The starting design is an antibody Fv modelled against Protein YjdM C-terminal domain-containing protein. It sits on a surface made of loops, with the third hypervariable loop of VH (CDR-H3) reaching into a hydrophobic patch and the other loops meeting mostly polar residues. Every structure and effect described here is computed, and none has been confirmed by experiment. Numbering runs sequentially along each chain, without antibody insertion codes.

Target sequence: MSEEYVYDEATGEWVPAGEVSAATPASDGMEVRDSVGNLLADGDAVTLIKDLKVKGTSQTLKRGTAIKSIRLTGDPQEIDCRFDGIKGLVLRAEFVKKR

Starting design: VH: DVQLKQSGSSLVQPSQSLSVTCTVSGFSSTYSSDHWVRQSPGKGLEWLGVIYGDGKTRYNAAFISRLSITKDNSKSQVFFKMNSLQARDTAIYYCARKDFEEMTPFGIDYWGQGTSVTVSS VL: DIQVTQTPSSLSASLGGKVTITCKTSQDIHDYLAWYQHKPGKGPRLLIHYASILQPGIPSRFSGSGSGRDYSFSISNLEPEDIATYYCLQLYGLPTFGGGTKLEIK

Folding the sequences together gives this model.
Amino acid sequence: MSEEYVYDEATGEWVPAGEVSAATPASDGMEVRDSVGNLLADGDAVTLIKDLKVKGTSQTLKRGTAIKSIRLTGDPQEIDCRFDGIKGLVLRAEFVKKR
Amino acid sequence: DVQLKQSGSSLVQPSQSLSVTCTVSGFSSTYSSDHWVRQSPGKGLEWLGVIYGDGKTRYNAAFISRLSITKDNSKSQVFFKMNSLQARDTAIYYCARKDFEEMTPFGIDYWGQGTSVTVSS
Amino acid sequence: DIQVTQTPSSLSASLGGKVTITCKTSQDIHDYLAWYQHKPGKGPRLLIHYASILQPGIPSRFSGSGSGRDYSFSISNLEPEDIATYYCLQLYGLPTFGGGTKLEIK
Repeated sequence: MSEEYVYDEATGEWVPAGEVSAATPASDGMEVRDSVGNLLADGDAVTLIKDLKVKGTSQTLKRGTAIKSIRLTGDPQEIDCRFDGIKGLVLRAEFVKKR
Repeated sequence: DVQLKQSGSSLVQPSQSLSVTCTVSGFSSTYSSDHWVRQSPGKGLEWLGVIYGDGKTRYNAAFISRLSITKDNSKSQVFFKMNSLQARDTAIYYCARKDFEEMTPFGIDYWGQGTSVTVSS
Repeated sequence: DIQVTQTPSSLSASLGGKVTITCKTSQDIHDYLAWYQHKPGKGPRLLIHYASILQPGIPSRFSGSGSGRDYSFSISNLEPEDIATYYCLQLYGLPTFGGGTKLEIK
């Protein structure tokens, strides 16, 4: 076995070592996008695009509710929000729109 | 409810590949992410990688050169492949699912039974 | 890359007693930390998520606390079934387990 395969983070594919993409992606390359494809970042303000039931309570957050500040987690599908004293609730990023 | 069932134990020769299949029942995988973790005698639990609902993957840098996670949503199966195994890769390999609904608590909450892998030296 | 230091690596305690395990991280992880119990022959079991929120079905004698870079996990009223290895898992970056704490009950 004369050729070694390595993971190319830029393409997400295993490639021969000599074929790794020339540019190394920034950091971990994780991107989190809202319902319309806007890139999200820590501290962004968003609004809900649908009603969302808060698991473990009878509370529902209504479409159009503003969330002043979000935080990204280690999962690109989600954002962490603190709203109205509720802590530790995670939303799918596709259920919000960046303001 | 949600169950993850893994393919059985393996005895693997050095430099060979490991393949483990995780079959998920109880709900759709559209929104969930599937993680792989191993427990080796000397190191405890190590996170290996994840495949997300959209099919994108991320891997632990120490394993990235020899690890591939794929899935088949039509069969509710997740596939783990690791190449070039050596004696230190002897471990129990777990699939795990991070359940993700509209608004959910945080954590990796469903785990398979484990697949014992022995790499003969 | 987020480093996690879990202490102690092993514990021995009496039935009915209390133990505390700590995890320290190399950066603020914003409470994105979970605690797991792992017994031989079984998959890990999620006990606590988001640093302090108890999973449904987990006894209230398990608890978690902390913030920023410093997190603690406690078991009170120790029972024989608590013999296990316990791990923290940070989930702010790419997931990283702590080194584990083997709990023995004498």

In CDR-H3, VH Met103 lies among target Leu52, Val54, Leu61, Leu89 and Leu91, while VH Thr104 pairs its backbone with target Val90. To one side, VH Tyr52 covers target Asp75, Pro76 and Gln77. VL Tyr32 and Tyr50 hydrogen-bond to target Asp80, and the backbones of VL Leu91 and Tyr92 bond to target Gly74. Each variant is compared with the template, the best design so far, and its mutations are carried forward only if it is superior.

The first variant combines VH Tyr31→Glu with VH Glu102→Met, and the predicted effect is neutral. Glu31, in CDR-H1, forms a salt bridge with target Arg92 but also approaches the like charge of target Glu94. Met102 keeps the packing against target Leu52 and Phe95 while surrendering the salt bridge to Lys50. These gains and losses may cancel.

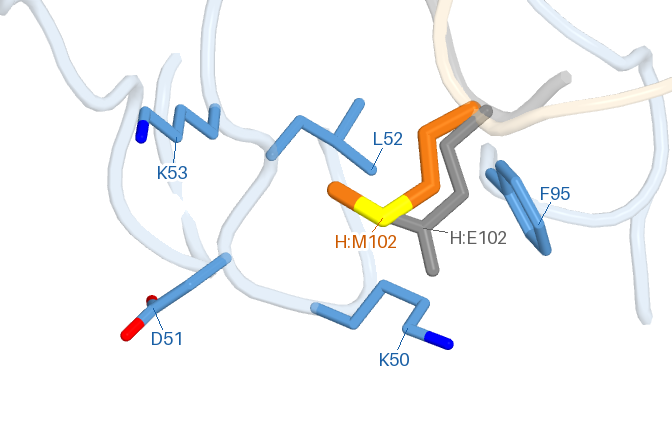
VH Glu102→Met near target Lys50, Leu52 and Phe95, with the old side chain gray, the new one orange and target residues blue. The close-ups each come from a single predicted structure, whose polar contacts are dashed; the text follows the consensus of the predictions, so the two can differ.

VL Tyr32→Phe with VL Gly93→Tyr leaves the score essentially unchanged. Lacking a hydroxyl, Phe32 in CDR-L1 cannot hydrogen-bond to target Asp80. It also leaves Arg71, although it still rests on Thr73 and Asp80. Tyr93, like the glycine before it, only grazes target Gly74, so the added ring finds little use.

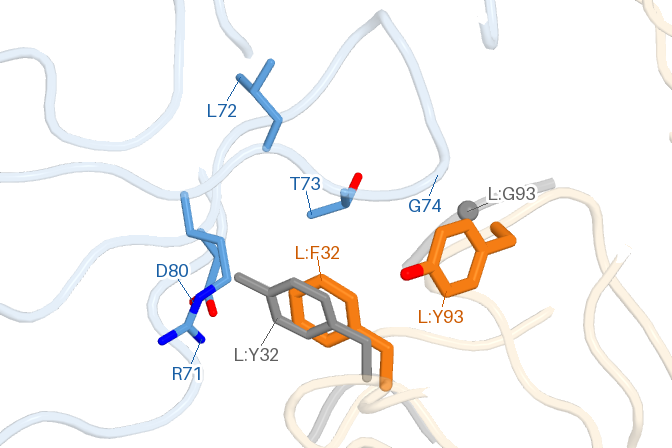
VL Tyr32→Phe and Gly93→Tyr beside target Arg71, Thr73, Gly74 and Asp80.

Pairing VH Glu102→Met with VH Met103→Ile is predicted to make no appreciable difference. Isoleucine reaches the same hydrophobic residues as the methionine it replaces. Met102 now lies against target Lys53, without the glutamate's contacts to Lys50, Leu52 and Phe95. The starting design remains the template.

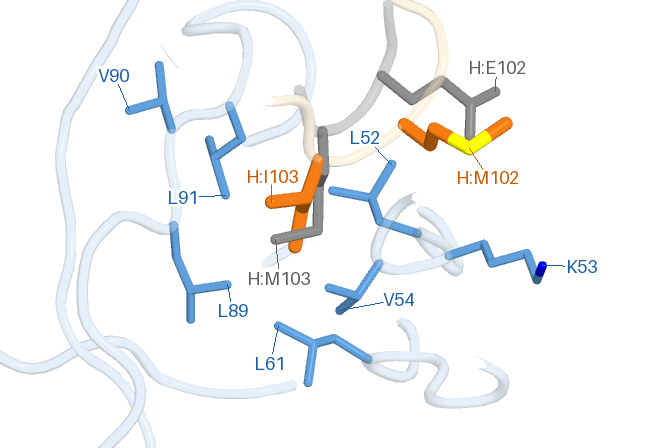
VH Met103→Ile and Glu102→Met with target Leu52, Lys53, Val54, Leu61, Leu89 and Leu91.

The next variant carries VH Phe106→Met and VL Tyr92→Ser, and it is predicted to stabilize the complex greatly. Met106, in CDR-H3, retains target Val90 and adds Thr73, perhaps because a flexible chain fits between them more easily than a ring. Ser92, in CDR-L3, gives up the tyrosine's contacts with target Asp42 and Arg71 but preserves the backbone bond to Gly74. The credit cannot be divided, and both mutations enter the template.

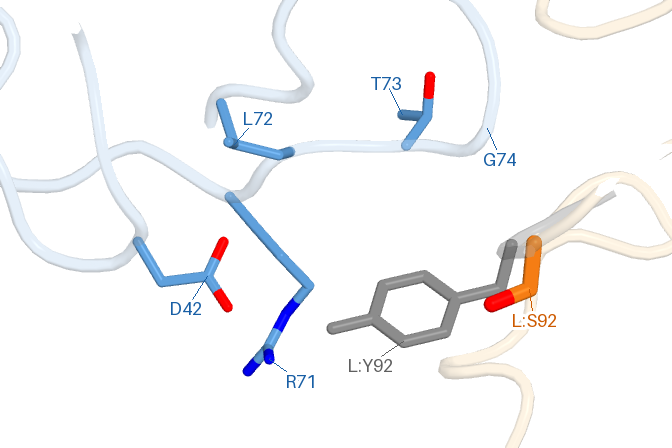
VL Tyr92→Ser near target Asp42, Arg71 and Gly74.

VH Lys98→Glu together with VH Thr104→His is inferior by the score. Lys98, at the base of CDR-H3, forms salt bridges with target Asp75 and Glu78, and glutamate puts a negative charge beside both. His104 keeps the backbone bond to target Val90 and adds packing on Lys55. Repulsion at position 98 is the likelier cause.

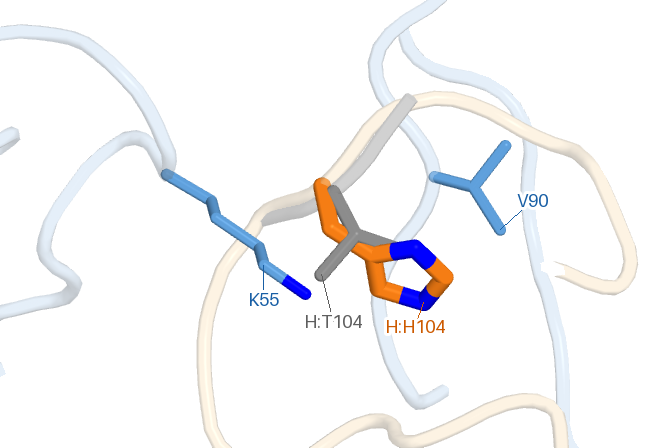
VH Thr104→His beside target Lys55 and Val90.

For VH Tyr52→Asn with VL Tyr50→Thr, the predicted effect is negative. Each mutation exchanges a ring for a small polar group. In CDR-H2, Asn52 touches target Gln77 but no longer Pro76. In CDR-L2, Thr50 keeps target Gly88 but loses both the packing and the hydrogen bond with Asp80. Reduced coverage at either site could be responsible.

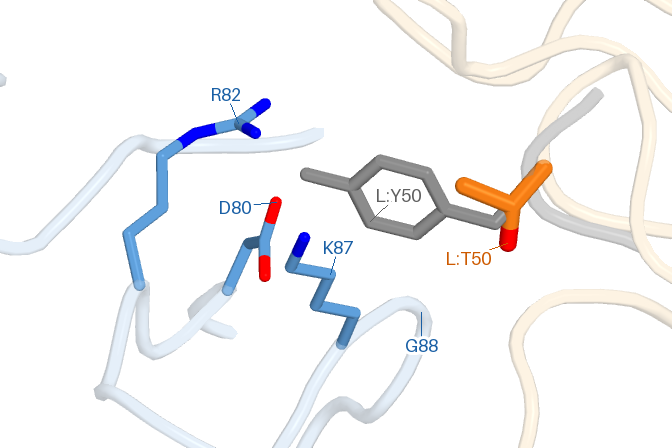
VL Tyr50→Thr near target Asp80 and Gly88.

Introducing VH Ser33→Arg and VH Phe100→Tyr is predicted to destabilize the complex. Arg33 reaches much farther than serine, forming a salt bridge with target Asp75 and a hydrogen bond with Gln77, and Tyr100 adds a hydrogen bond to target Glu78. However, Arg33 also nears the positive target Arg92, while VH Lys98 loses Asp75 and VH Tyr31 and Gly53 lose their backbone bonds to Gln77. The new polar contacts appear to displace existing ones.

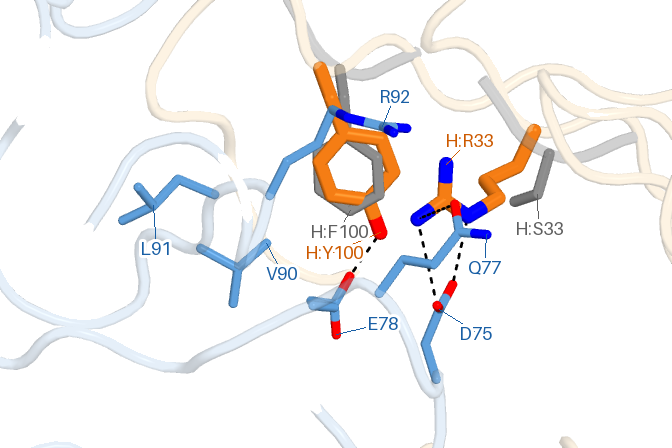
VH Phe100→Tyr and Ser33→Arg among target Asp75, Gln77, Glu78 and Arg92.

VH Tyr31→Gly with VH Tyr52→Ile is about level with the template. Glycine abandons the ring's contacts with target Arg92 and Glu94, although neighbouring VH Ser32 takes over a backbone bond to Gln77. Ile52 covers target Pro76 and Gln77 as tyrosine does, suggesting that an aliphatic group can serve here.

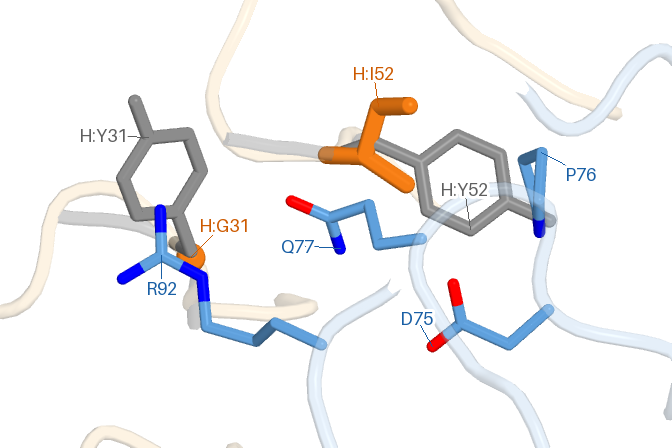
VH Tyr52→Ile and Tyr31→Gly near target Pro76, Gln77 and Arg92, with the old binder superimposed on the new pose.

The variant with VH Tyr52→Leu and VL Ile53→Lys is superior by the score. Leu52 retains target Pro76 and Gln77, while Lys53 in CDR-L2 remains at the fringe of target Lys87 and Gly88. New packing appears elsewhere: VH Arg58 meets target Pro76, VH Tyr31 meets Phe95, and VH Phe100 meets Leu91. The smaller leucine may let VH settle more closely, though its effect is not isolated. Both mutations are retained.

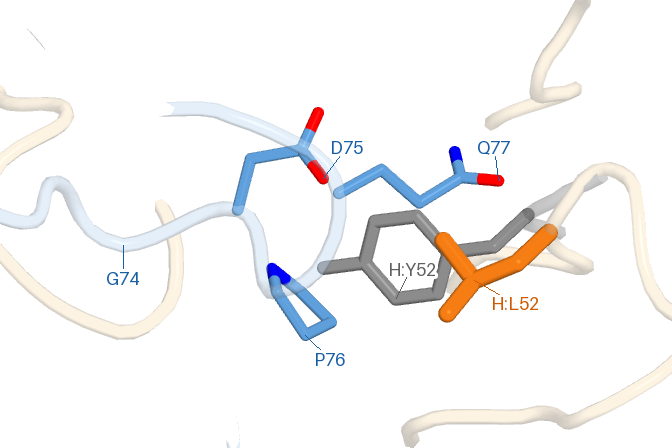
VH Tyr52→Leu against target Asp75, Pro76 and Gln77.

With VH Met103→Ile and VL Pro95→Trp, the predicted effect is positive, and the pair joins the template. Ile103 occupies the same patch as methionine, which now includes target Ile86, and keeps the backbone bonds to Lys53 and Lys55. Neither residue at VL position 95 contacts the target consistently, and VL Tyr50 loses its bond to target Asp80. The contacts do not explain the gain, and the earlier variant containing Ile103 was neutral.

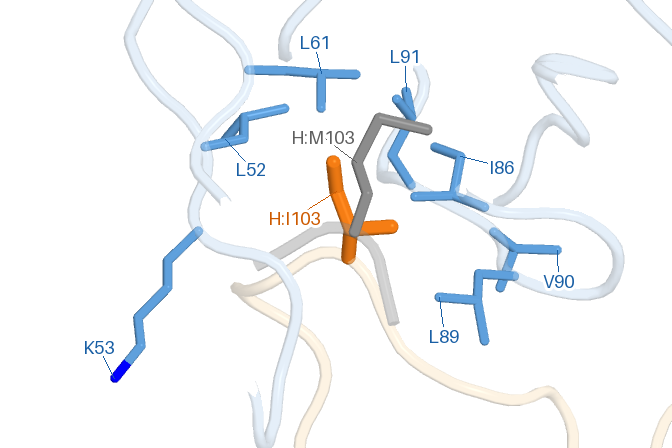
VH Met103→Ile among target Leu52, Leu61, Ile86, Leu89 and Leu91.

VH Glu102→Ser combined with VL His30→Phe proves inferior by the score. In this template Glu102 lies along target Lys53 and Lys55, which the short serine scarcely reaches. Nearby, VH Glu101 loses target Lys50 and Phe95, and VH Phe100 loses its backbone bond to target Arg92. Phe30, in CDR-L1, rests on target Arg71 as histidine does. A loosened CDR-H3 is one plausible explanation.

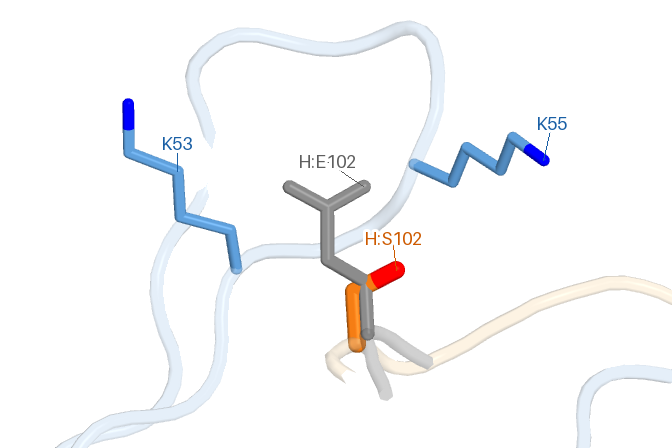
VH Glu102→Ser beside target Lys53 and Lys55.

VL His30→Leu with VL Leu91→Ile is predicted to destabilize the complex severely. Locally little changes, since Leu30 still meets target Arg71 and Ile91 keeps the backbone bond to Gly74. Yet VH Phe100 and Glu101 suffer the same losses as in the preceding variant. The disturbance may spread through the pairing of VL with VH, but the direct contacts do not account for its size.

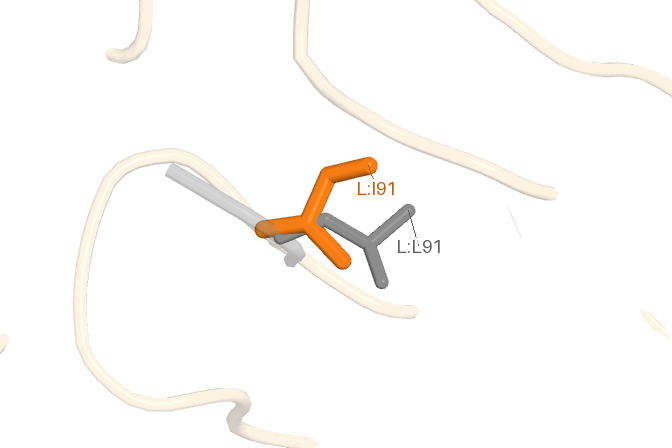
VL Leu91→Ile, with no target residue near enough to be drawn.

The predicted effect of VH Met106→Leu with VH Asp109→Pro is strongly negative. Leu106 holds target Thr73 but loses Val90, and Pro109 removes the salt bridge to target Lys55. The pose shifts, and VH Tyr31, Arg58 and Phe100 all lose packing. Proline restricts the backbone and may reshape the base of CDR-H3, although the branched leucine could also contribute.

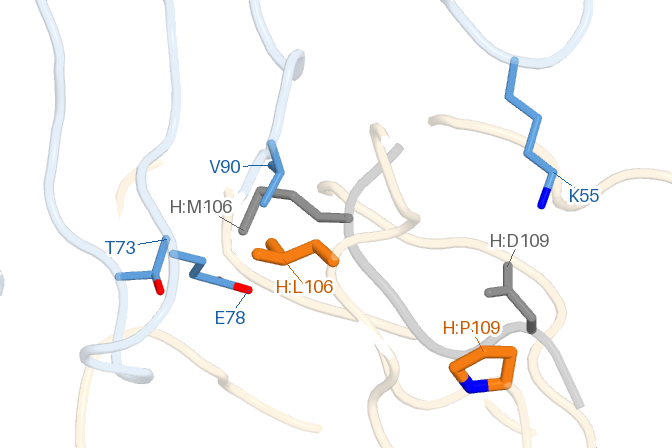
VH Met106→Leu and Asp109→Pro with target Lys55, Thr73 and Val90.

Restoring the ring through VH Leu52→Tyr, alongside VL Ser92→Leu, gives a variant that is inferior by the score. Tyr52 touches target Asp75 and Pro76 but not Gln77, and the contacts that VH Tyr31 and Arg58 gained in the Leu52 variant disappear. VL Leu92 packs on target Thr73 but forfeits the backbone bond to Gly74. The result is consistent with a preference for less bulk at either position.

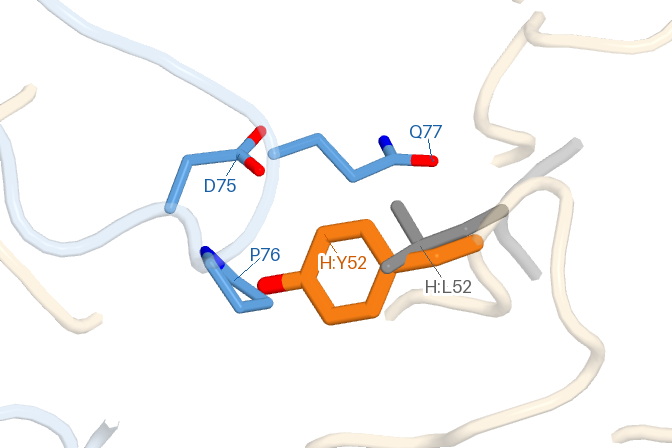
VH Leu52→Tyr near target Asp75, Pro76 and Gln77.

VH Ile103→Phe with VL Tyr50→Phe is predicted to be highly destabilizing. Phe103 reaches the same hydrophobic residues but loses the backbone bond to target Lys53, and its neighbours VH Phe100 and Glu102 also lose contacts. VL Phe50 keeps target Lys87 and Gly88 and adds Arg82. Because the VL Tyr50 hydroxyl has no steady target partner in this template, crowding by the ring at VH position 103 seems the more probable cause.

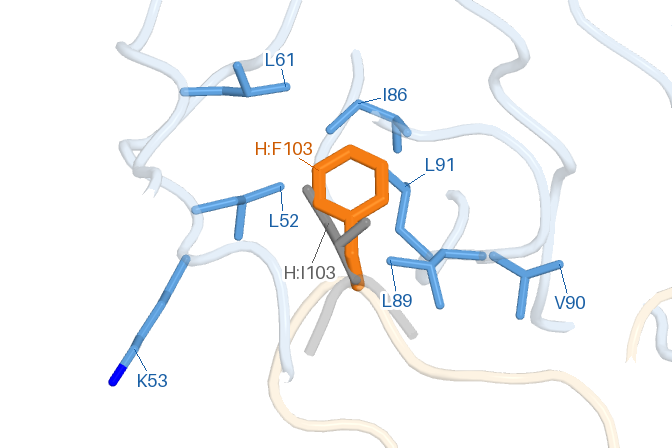
VH Ile103→Phe among target Leu52, Lys53, Leu61, Ile86, Leu89 and Leu91.

For VH Asp109→Asn with VL Gly93→Ala, the predicted effect is negligible. Asn109 gives up the salt bridge to target Lys55, and Ala93 merely brushes target Gly74. That bridge therefore seems dispensable, which suggests that the penalty in the Pro109 variant arose from something other than lost charge.

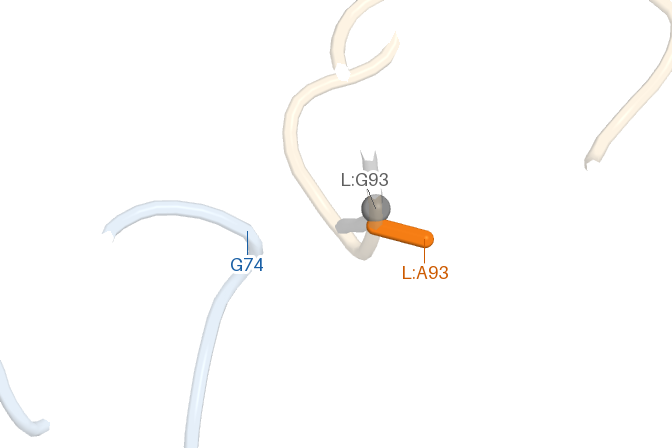
VL Gly93→Ala beside target Gly74.

VH Thr104→Val with VL His30→Trp is far inferior by the score. Valine resembles threonine in shape and preserves the contacts with target Lys55 and Val90, but it lacks a hydroxyl. Trp30 stays on target Arg71 and extends to Ala10. Meanwhile VH Tyr31, Arg58 and Phe100 lose packing. The bulky indole may unsettle the fit, or the hydroxyl may support CDR-H3; the contacts cannot distinguish these possibilities.

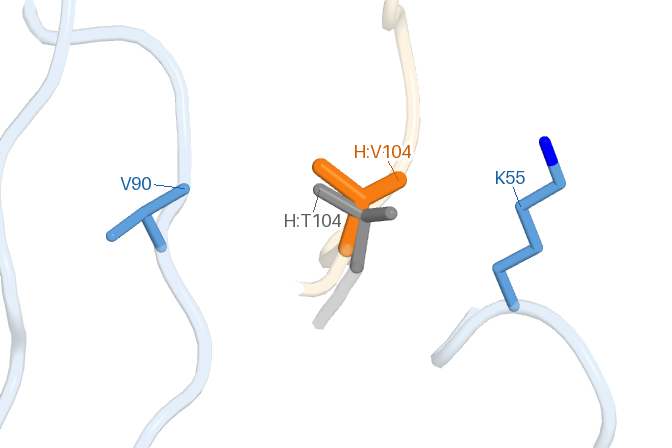
VH Thr104→Val beside target Lys55 and Val90.

The best design is thus the template carrying VH Tyr52→Leu, Met103→Ile and Phe106→Met with VL Ile53→Lys, Tyr92→Ser and Pro95→Trp. It is far superior to the starting design by the score, and its interface is predicted with confidence.

Final design: VH: DVQLKQSGSSLVQPSQSLSVTCTVSGFSSTYSSDHWVRQSPGKGLEWLGVILGDGKTRYNAAFISRLSITKDNSKSQVFFKMNSLQARDTAIYYCARKDFEEITPMGIDYWGQGTSVTVSS VL: DIQVTQTPSSLSASLGGKVTITCKTSQDIHDYLAWYQHKPGKGPRLLIHYASKLQPGIPSRFSGSGSGRDYSFSISNLEPEDIATYYCLQLSGLWTFGGGTKLEIK

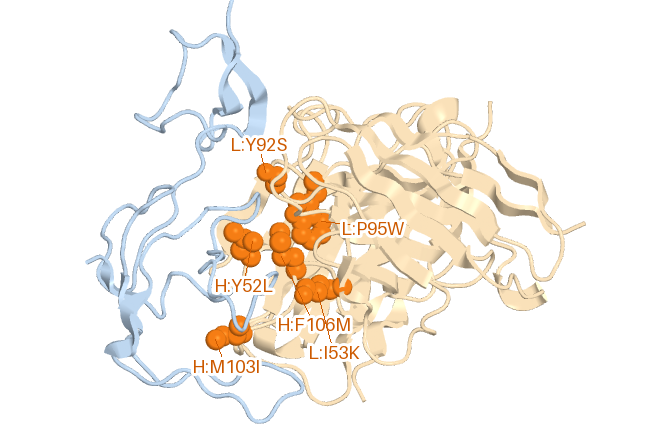
The whole final complex, with the target pale blue, the binder pale orange and side chains that differ from the start shown as orange spheres.

The predictions favor an interface centred on CDR-H3, with an aliphatic residue at VH 103 in the patch around target Leu52, Leu61, Leu89 and Leu91, and backbone bonds to target Lys53, Lys55 and Val90. Around this core they favor phenylalanine at VH 100, flexible methionine at VH 106, and acidic VH Glu101 and Glu102 facing the target's lysines. At the flanks, leucine at VH 52 suits target Pro76 and Gln77, while a small serine at VL 92 preserves the backbone bond to Gly74.

The predictions disfavor variants with an acid at VH 98 near target Asp75 and Glu78, arginine at VH 33, a ring at VH 103 or proline at VH 109. Every variant replacing VL His30 or VH Thr104 is also inferior, even though the local contacts survive. Because all mutations are made in pairs, these preferences are inferences, but together they point to close packing and intact backbone bonds ahead of additional salt bridges.